The binder covers a largely helical surface of a periplasmic heavy metal sensor from Rhodovulum sp. This surface includes nonpolar side chains such as F42, L49, V63, V70 and M77, along with several arginines and tyrosines. The binder has two helices joined by a short loop.

Target sequence: MPGDYGPYSRAMSESDREALRAAYRAEAPRLRENRAAVRQGFRELQDALRADPYDHARVVAVVEAQQTRVQDHAALMRGLMLDRVAAMSPEERAAFADRLERVVRRGPPRERDRDREGQGARP

Starting binder: MKKSSSMSKEQKKELIKLLSQNYKEYRNYYDFAKNGLGVDDEEFEKLFRRFFIMFTRVYIRIARSS

Predicted structure:
């Protein structure tokens, strides 16, 4: 599946997207901390790969730790999305669900590349 | 001559699989932020590019085998 939350973002209203952008910016220090940890994981991987003799168990452990860091980064992004959904009124959420159903039923746009995604434009 | 100084074929396959999983997952969340939300986050883009560069470098090292 291409991104578990891709259809969710396409079903968002303009105001929802603006709120998500603001929340993303407010989380910048935390996102920066997670990105620094991911960068450190790349250094650890390089060090492990350079070791002689080669220690496969060490390399695997470093890659698995990096997976956790990537998942932590993704969880912050996912949390912002879910927090926005939770902040919707019942009426807004019902409208979101209707748009989401339509987006899922049609699937992603097929590289028509113009601004076909702008506003329910017809192919 | 020294077997322990290089990766076996099975170790190479495992490492490529793990690194590919990491890259694909990070790519999915980068795509969500940039293309789904329209967030222009230069630091996130730099880190995503670093994933690609590092994956490529490790892949080449594995392919050359020593």
């Amino acid at each position: 599946m291409p991104g578990d939350y891709g259809p969710y973002s396409r079903a968002m209203s303009e105001s929802d997207r603006e709120a998500l952008r603001a929340a993303y910016r407010a989380e910048a220090p935390r996102l920066r901390e997670n990105r620094a940890a991911v960068r450190q994981g790349f250094r650890e991987l390089q060090d492990a790969l350079r070791a002689d003799p080669y220690d496969h168990a060490r390399v695997v452990a470093v890659v698995e730790a990096q997976q956790t860091r990537v998942q932590d980064h993704a969880a912050l992004m996912r949390g912002l999305m879910l927090d926005r959904v939770a902040a919707m009124s019942p009426e807004e959420r019902a409208a979101f669900a209707d748009r989401l159903e339509r987006v899922v039923r049609r699937g992603p746009p097929r590289e028509r590349d113009r601004d076909r995604e702008g506003q329910g434009a017809r192919p | 001559m020294k077997k322990s100084s290089s990766m076996s074929k099975e170790q190479k396959k495992e490492l490529i699989k793990l690194l590919s999983q990491n890259y694909k997952e990070y790519r999915n969340y980068y795509d969500f932020a940039k293309n789904g939300l329209g967030v222009d986050d230069e630091e996130f883009e730099k880190l995503f590019r670093r994933f690609f560069i590092m994956f490529t470098r490790v892949y080449i090292r594995i392919a050359r085998s020593s």

All structures and binding outcomes here are computed predictions, and none is measured. Mutations are always in the binder, and each step is compared with the current lead, initially the starting binder.

## Step 1: S5 and M54

In our computational screen, S5->G with M54->D is predicted to strengthen binding. Binder position 54, in the second helix, keeps its contact with target F42 but leaves Q46, while loop position 5 only grazes the target. Elsewhere, binder L15 gains packing and Y29 a hydrogen bond to target Y24, though binder D41 loses its salt bridge to target R35. Neither mutation can be credited alone, and both carry forward.

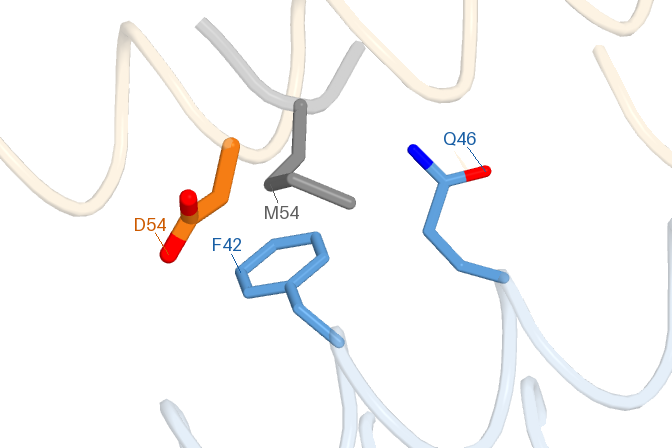
M54->D beside target F42 and Q46, with the old side chain gray, the new one orange and target residues blue. In every panel, a dashed line is a polar contact in that particular model; the text follows the consensus of the predictions, so the two can differ.

## Step 2: Q11 and N22

The binding outlook for Q11->W with N22->T is likely negative. In the first helix, tryptophan adds target Y54 to the existing H56 contact, and threonine trades target Q67 for V70. Binder L15 loses its packing on target H56 and V60, perhaps displaced by the bulky ring. The current lead stays.

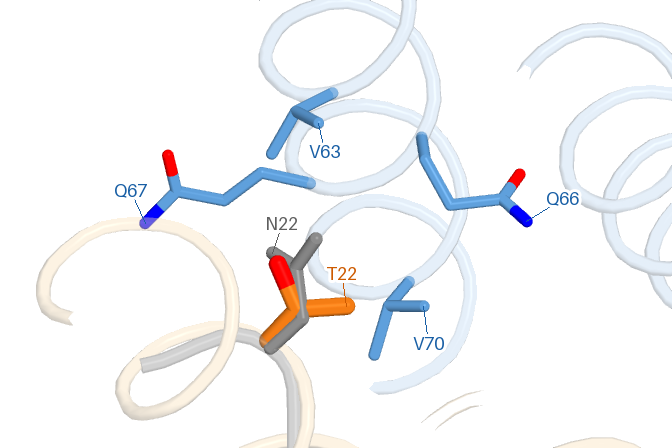
N22->T with target V63, Q66, Q67 and V70.

## Step 3: M7, E43 and F51

Think of M7->L, E43->Y and F51->S together as a large predicted downgrade. Leucine keeps the contact with target Y54, and tyrosine finds no steady partner. The likeliest cause is in the second helix, where binder F51 rests on target V38 and F42, a nonpolar patch that small, polar serine hardly reaches.

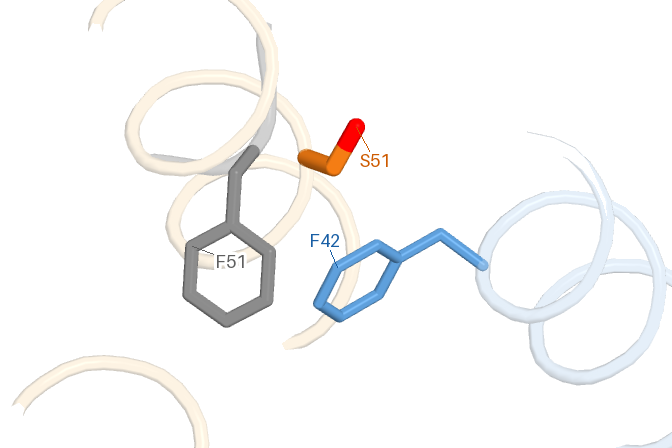
F51->S near target F42, with the old binder laid onto the new pose.

## Step 4: L37 and D54

For L37->Y with D54->M, the predicted outcome is a large loss of affinity. Binder L37, ending the first helix, packs against target L20 and makes a backbone hydrogen bond to R21. Tyrosine gives up both for target Y24, and the pose shifts, suggesting a poor fit for the ring. The restored methionine only brushes target F42.

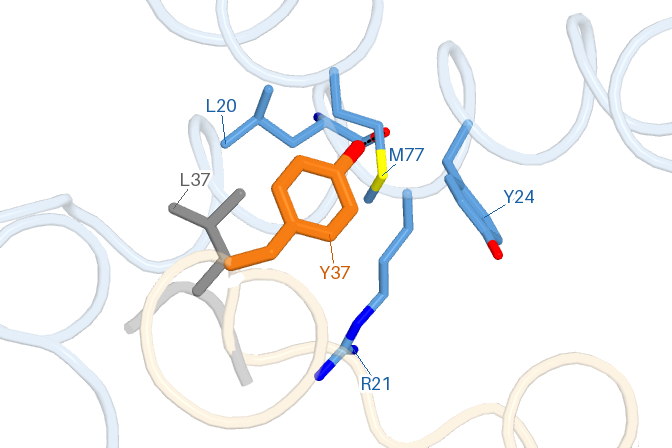
L37->Y with target L20, R21, Y24 and M77, the old binder laid onto the new pose.

## Step 5: Q21, E25 and D31

The variant with Q21->N, E25->F and D31->Y shows a predicted affinity loss. Phenylalanine adds target P2 and Q71 to its V70 contact, while the other two positions contribute little before or after. Nearby, binder N28 loses its hold on target G3 and D4, which may offset the added packing.

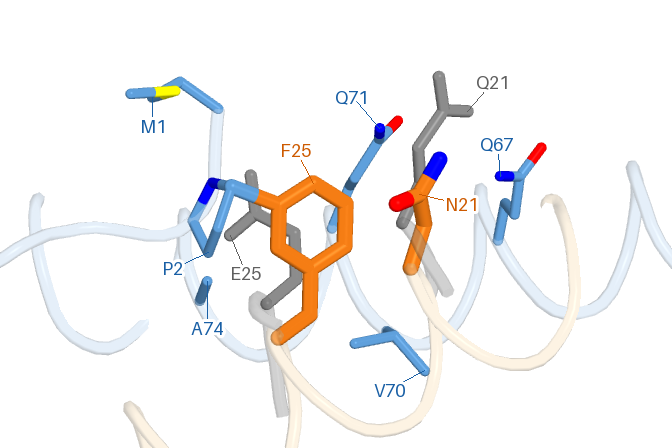
E25->F and Q21->N with target P2, Q67, V70 and Q71.

## Step 6: R50 and V58

Our screen predicts that R50->Y with V58->T weakens binding. Tyrosine removes a like-charge pairing with target R39 but also most of the packing there. Threonine keeps target L45 and swaps Q46 for L49, placing a hydroxyl among leucines that probably prefer valine.

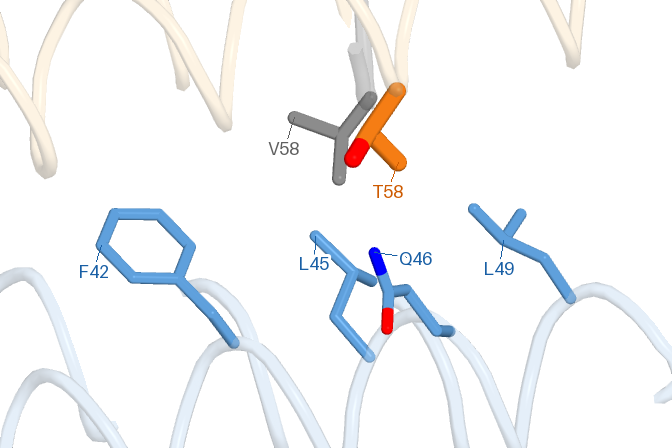
V58->T with target F42, L45, Q46 and L49.

## Step 7: N28, Y29 and D31

The binding outlook for N28->G, Y29->L and D31->K is likely positive. Leucine gives up tyrosine's contact with target Y24, hydrogen bond included, but keeps H73 and M77 and adds Y5 and A74. A compact nonpolar side chain seems to suit this pocket in the target. Glycine loses the hydrogen bond to target G3, and position 31 still has no steady partner. All three enter the current lead.

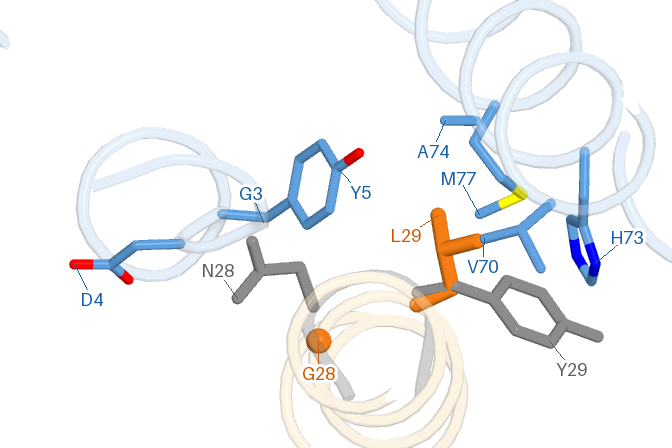
Y29->L and N28->G with target G3, Y5, H73, A74 and M77.

## Step 8: L15 and F32

Think of L15->F with F32->D as a severe predicted downgrade. The variant cannot be placed reliably, so its contacts are unknown. In the current lead, binder L15 meets target H56 and V59, and binder F32 lies against target Y5, S9, M77 and M81. Putting a charge into that largely nonpolar site is plausibly costly.

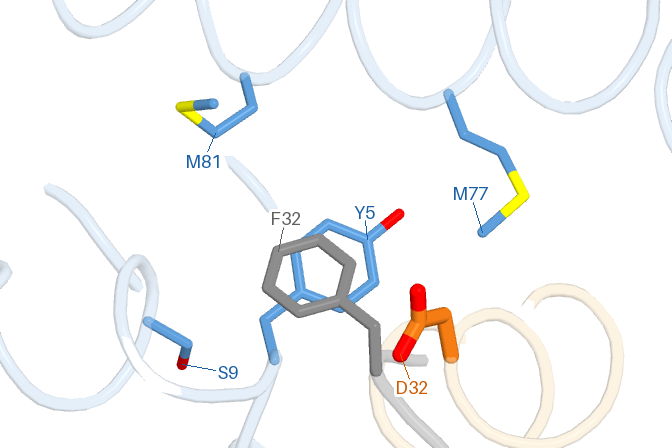
F32->D with target Y5, S9, M77 and M81.

## Step 9: L15, G28 and L29

For L15->F, G28->A and L29->N, the predicted outcome is a loss of affinity. Asparagine hydrogen bonds to target H73 but drops Y5 and M77, and alanine just grazes G3. Phenylalanine reaches target L45, V59 and V63, while binder L19 loses that same V63. Since L15->F permits a pose here, F32->D is the stronger suspect in step 8.

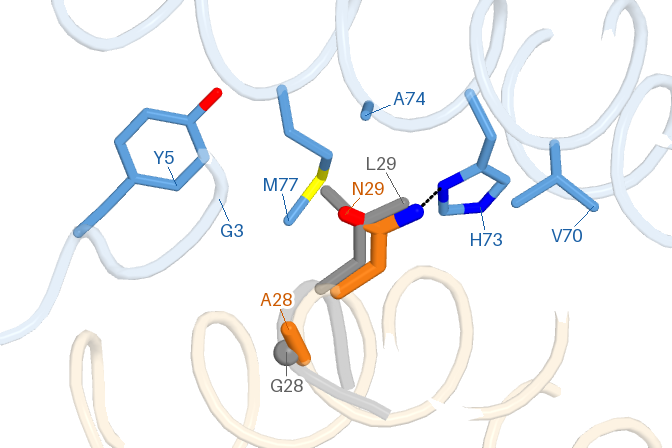
L29->N and G28->A with target Y5, H73, A74 and M77.

## Step 10: K3 and G36

K3->E with G36->D leaves predicted affinity about level. Binder position 3 has no steady contact with either charge, and aspartate settles against target S9, which glycine only skims. Gains and losses elsewhere appear to cancel, and neither mutation is kept.

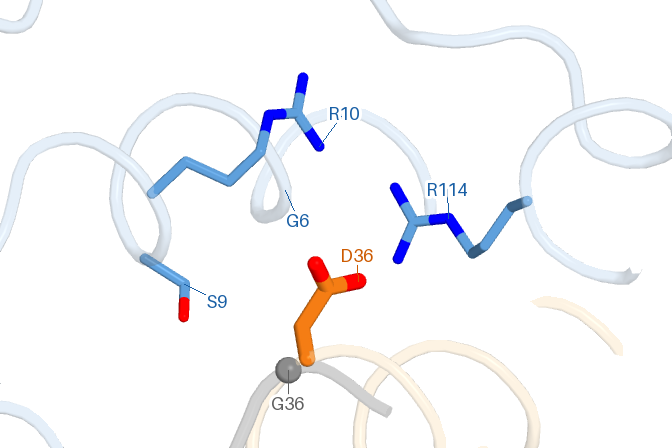
G36->D with target G6, S9, R10 and R114.

## Step 11: D41 and R61

In the screen, D41->A with R61->I is predicted to weaken binding. Alanine removes the salt bridge to target R35, which the binder's connecting loop makes again in the current lead. Isoleucine, late in the second helix, keeps target L49, adds Q46 and ends a like-charge pairing with target R50. That looks favorable, so the lost bridge is the more likely cost.

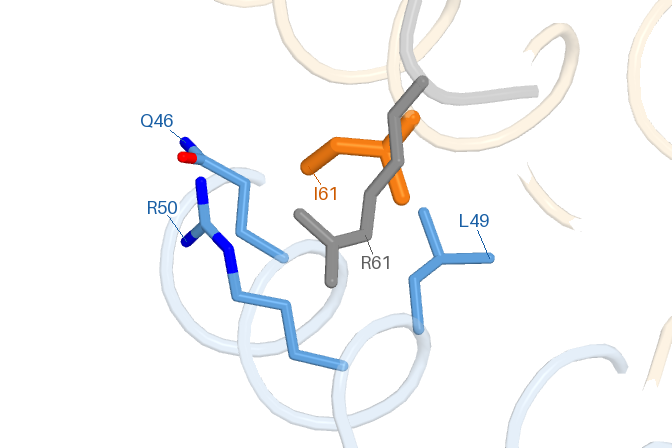
R61->I with target Q46, L49 and R50.

## Step 12: L15 and E25

The binding outlook for L15->F with E25->M is likely negative. Methionine touches target V70 and Q71 but loses glutamate's hydrogen bond to Y5. Phenylalanine again reaches target V63 as binder L19 loses it, suggesting that the ring crowds its neighbor. Binder E14 also loses its hydrogen bond to target H56.

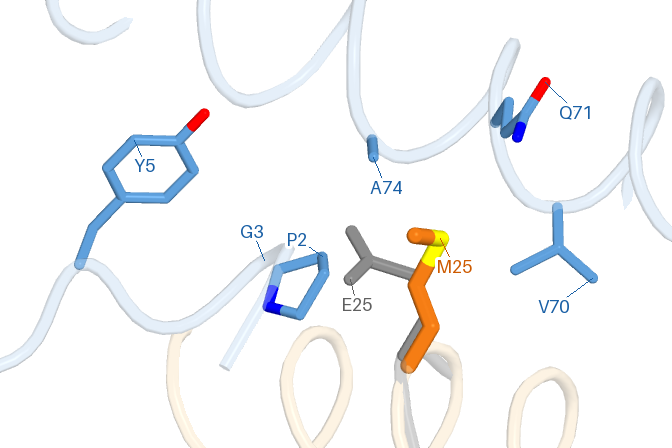
E25->M with target Y5, V70 and Q71.

## Step 13: E14 and D41

Think of E14->D with D41->V as a major predicted downgrade, with no trustworthy pose to inspect. Aspartate may be too short for the hydrogen bond binder E14 makes to target H56, and valine cannot form a salt bridge with target R35. Their effects cannot be separated.

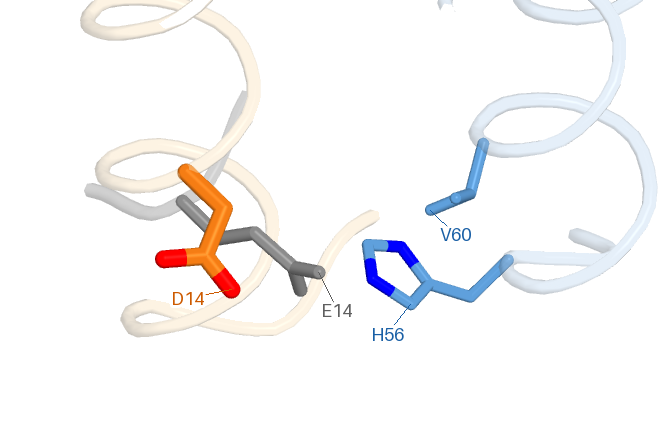
E14->D with target H56 and V60, the variant laid onto the earlier design's pose.

## Step 14: D41 and R61

For D41->K with R61->L, the predicted outcome is lower affinity. Leucine lies against target Q46 and L49, as isoleucine does. Lysine makes no steady contact and has the wrong charge for target R35, so the missing salt bridge is again a plausible cause.

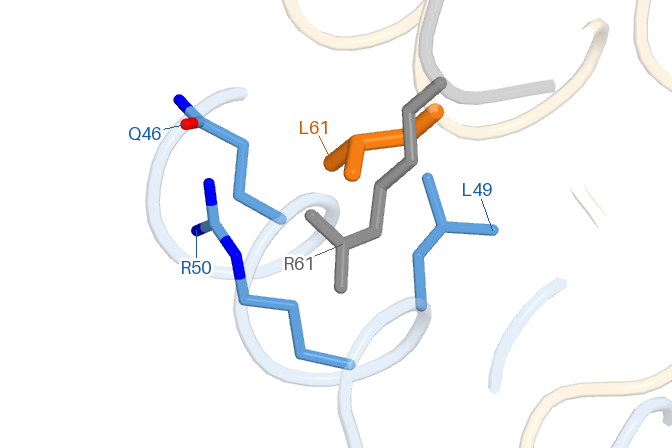
R61->L with target Q46, L49 and R50.

## Step 15: L37 and G38

The variant with L37->M and G38->V shows a steep predicted affinity loss. Methionine spreads over target S9, R17, L20 and Y24, and the backbone hydrogen bond to R21 passes to binder G36. Binder A33 loses target Y24. These contacts do not explain so large a drop, though valine may strain a turn that glycine accommodates.

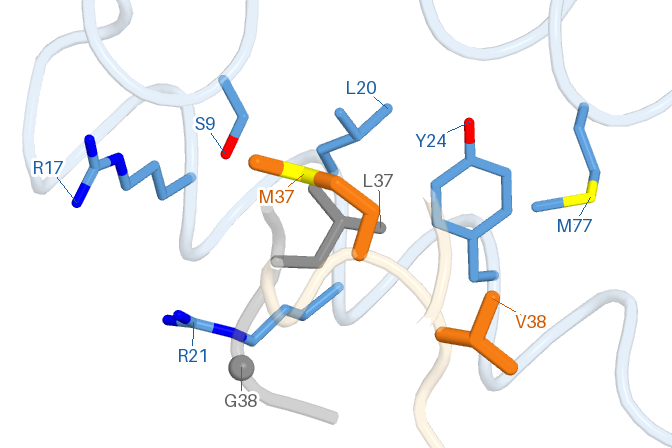
L37->M and G38->V with target S9, R17, L20, R21 and Y24.

## Step 16: A33 and D41

Our screen predicts that A33->G with D41->Y weakens binding. Tyrosine exchanges the salt bridge for packing on target Y24 and R25. Glycine lacks the methyl group that rests on target Y24, and binder V39 loses that ring too, so the new packing apparently fails to compensate.

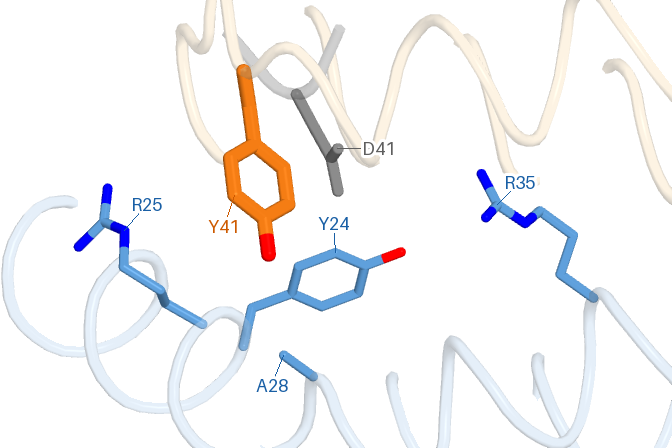
D41->Y with target Y24, R25, A28 and R35.

## Step 17: V39 and F51

The binding outlook for V39->Q with F51->E is likely very negative. In the loop, glutamine abandons valine's contacts with target R21 and Y24. Glutamate still meets target F42 but trades V38 for Q46. As in step 3, a polar residue seems a poor substitute for the ring, though neither step isolates it.

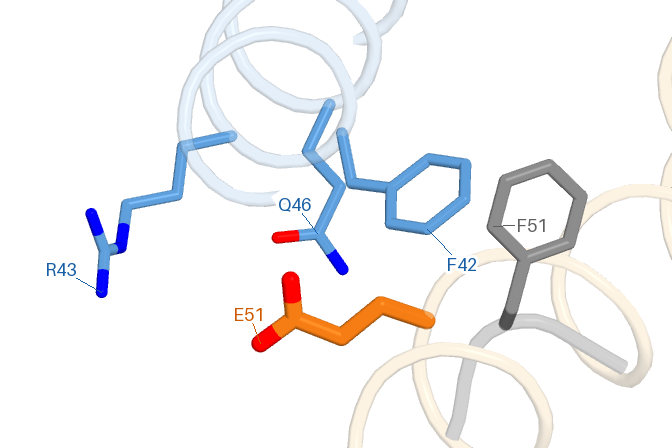
F51->E with target F42, R43 and Q46, the old binder laid onto the new pose.

## Step 18: F44 and R61

Think of F44->Q with R61->Q as a predicted upgrade. Early in the second helix, Q44 replaces packing on target R35 and H73 with hydrogen bonds to Y24 and R35. Binder Q61 keeps target L49, avoids the like charge of target R50 and hydrogen bonds to the Q46 backbone, which isoleucine and leucine side chains cannot do. Both join the current lead.

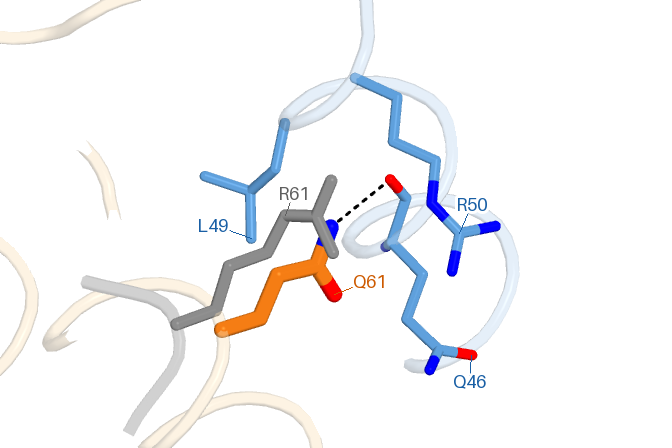
R61->Q with target Q46, L49 and R50.

## Step 19: M7, E25 and S65

For M7->I, E25->I and S65->R, the predicted outcome is a gain of affinity. Binder I7 keeps target Y54, and I25 retains target V70 while exchanging A74 and the Y5 hydrogen bond for P2. Where serine has no steady partner, arginine reaches from the binder's tail to pack on target Y54 and hydrogen bond to the L49 and A51 backbone. That may drive the gain, but it is not tested alone. All three are kept.

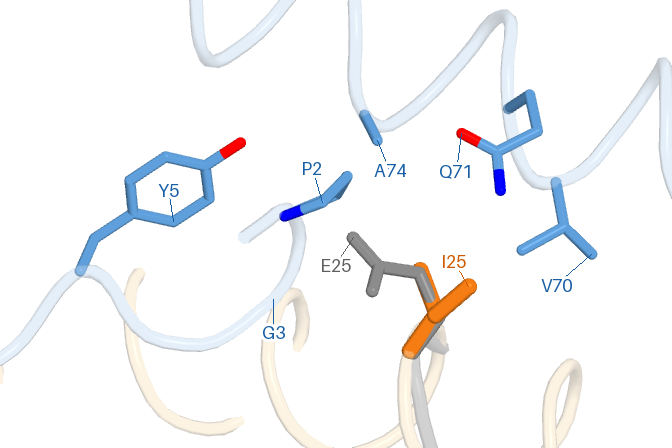
E25->I with target P2, Y5, V70 and A74.

## What the target favors

The best design combines steps 1, 7, 18 and 19. It has a confidently modelled interface and is predicted to bind far better than the start.

Final binder: MKKSGSISKEQKKELIKLLSQNYKIYRGLYKFAKNGLGVDDEEQEKLFRRFFIDFTRVYIQIARRS

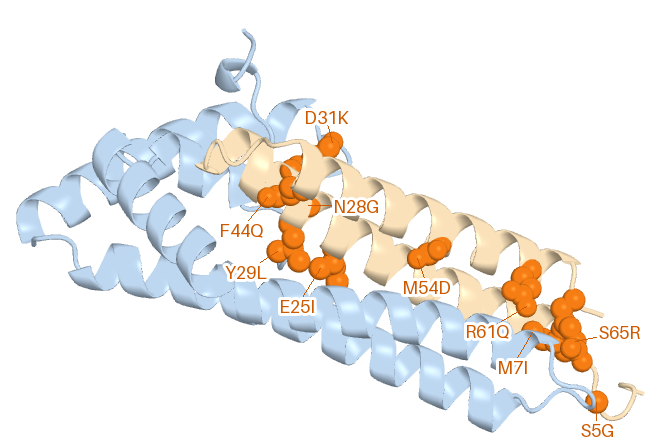
The final complex, target pale blue and binder pale orange, with side chains that differ from the start as orange spheres.

The predictions favor a nonpolar core: binder L29 and F32 around target Y5 and M77, binder F51 on target V38 and F42, and binder L15, L18 and L19 along target V59 and V63. Binder A33, L37 and V39 cover target Y24, and binder V58 meets target L45. At the edges, they favor polar side chains long enough to hydrogen bond: binder E14 to target H56, Q44 to target Y24, and Q61 and R65 to the target backbone.

They disfavor polar replacements at binder positions 29, 32, 51 and 58, rings at 15 and 37, and changes to the 37–39 turn. Every variant replacing binder D41 is also predicted to bind worse, although its salt bridge is absent from the final model. Because mutations come in groups, these preferences for individual positions remain inferences.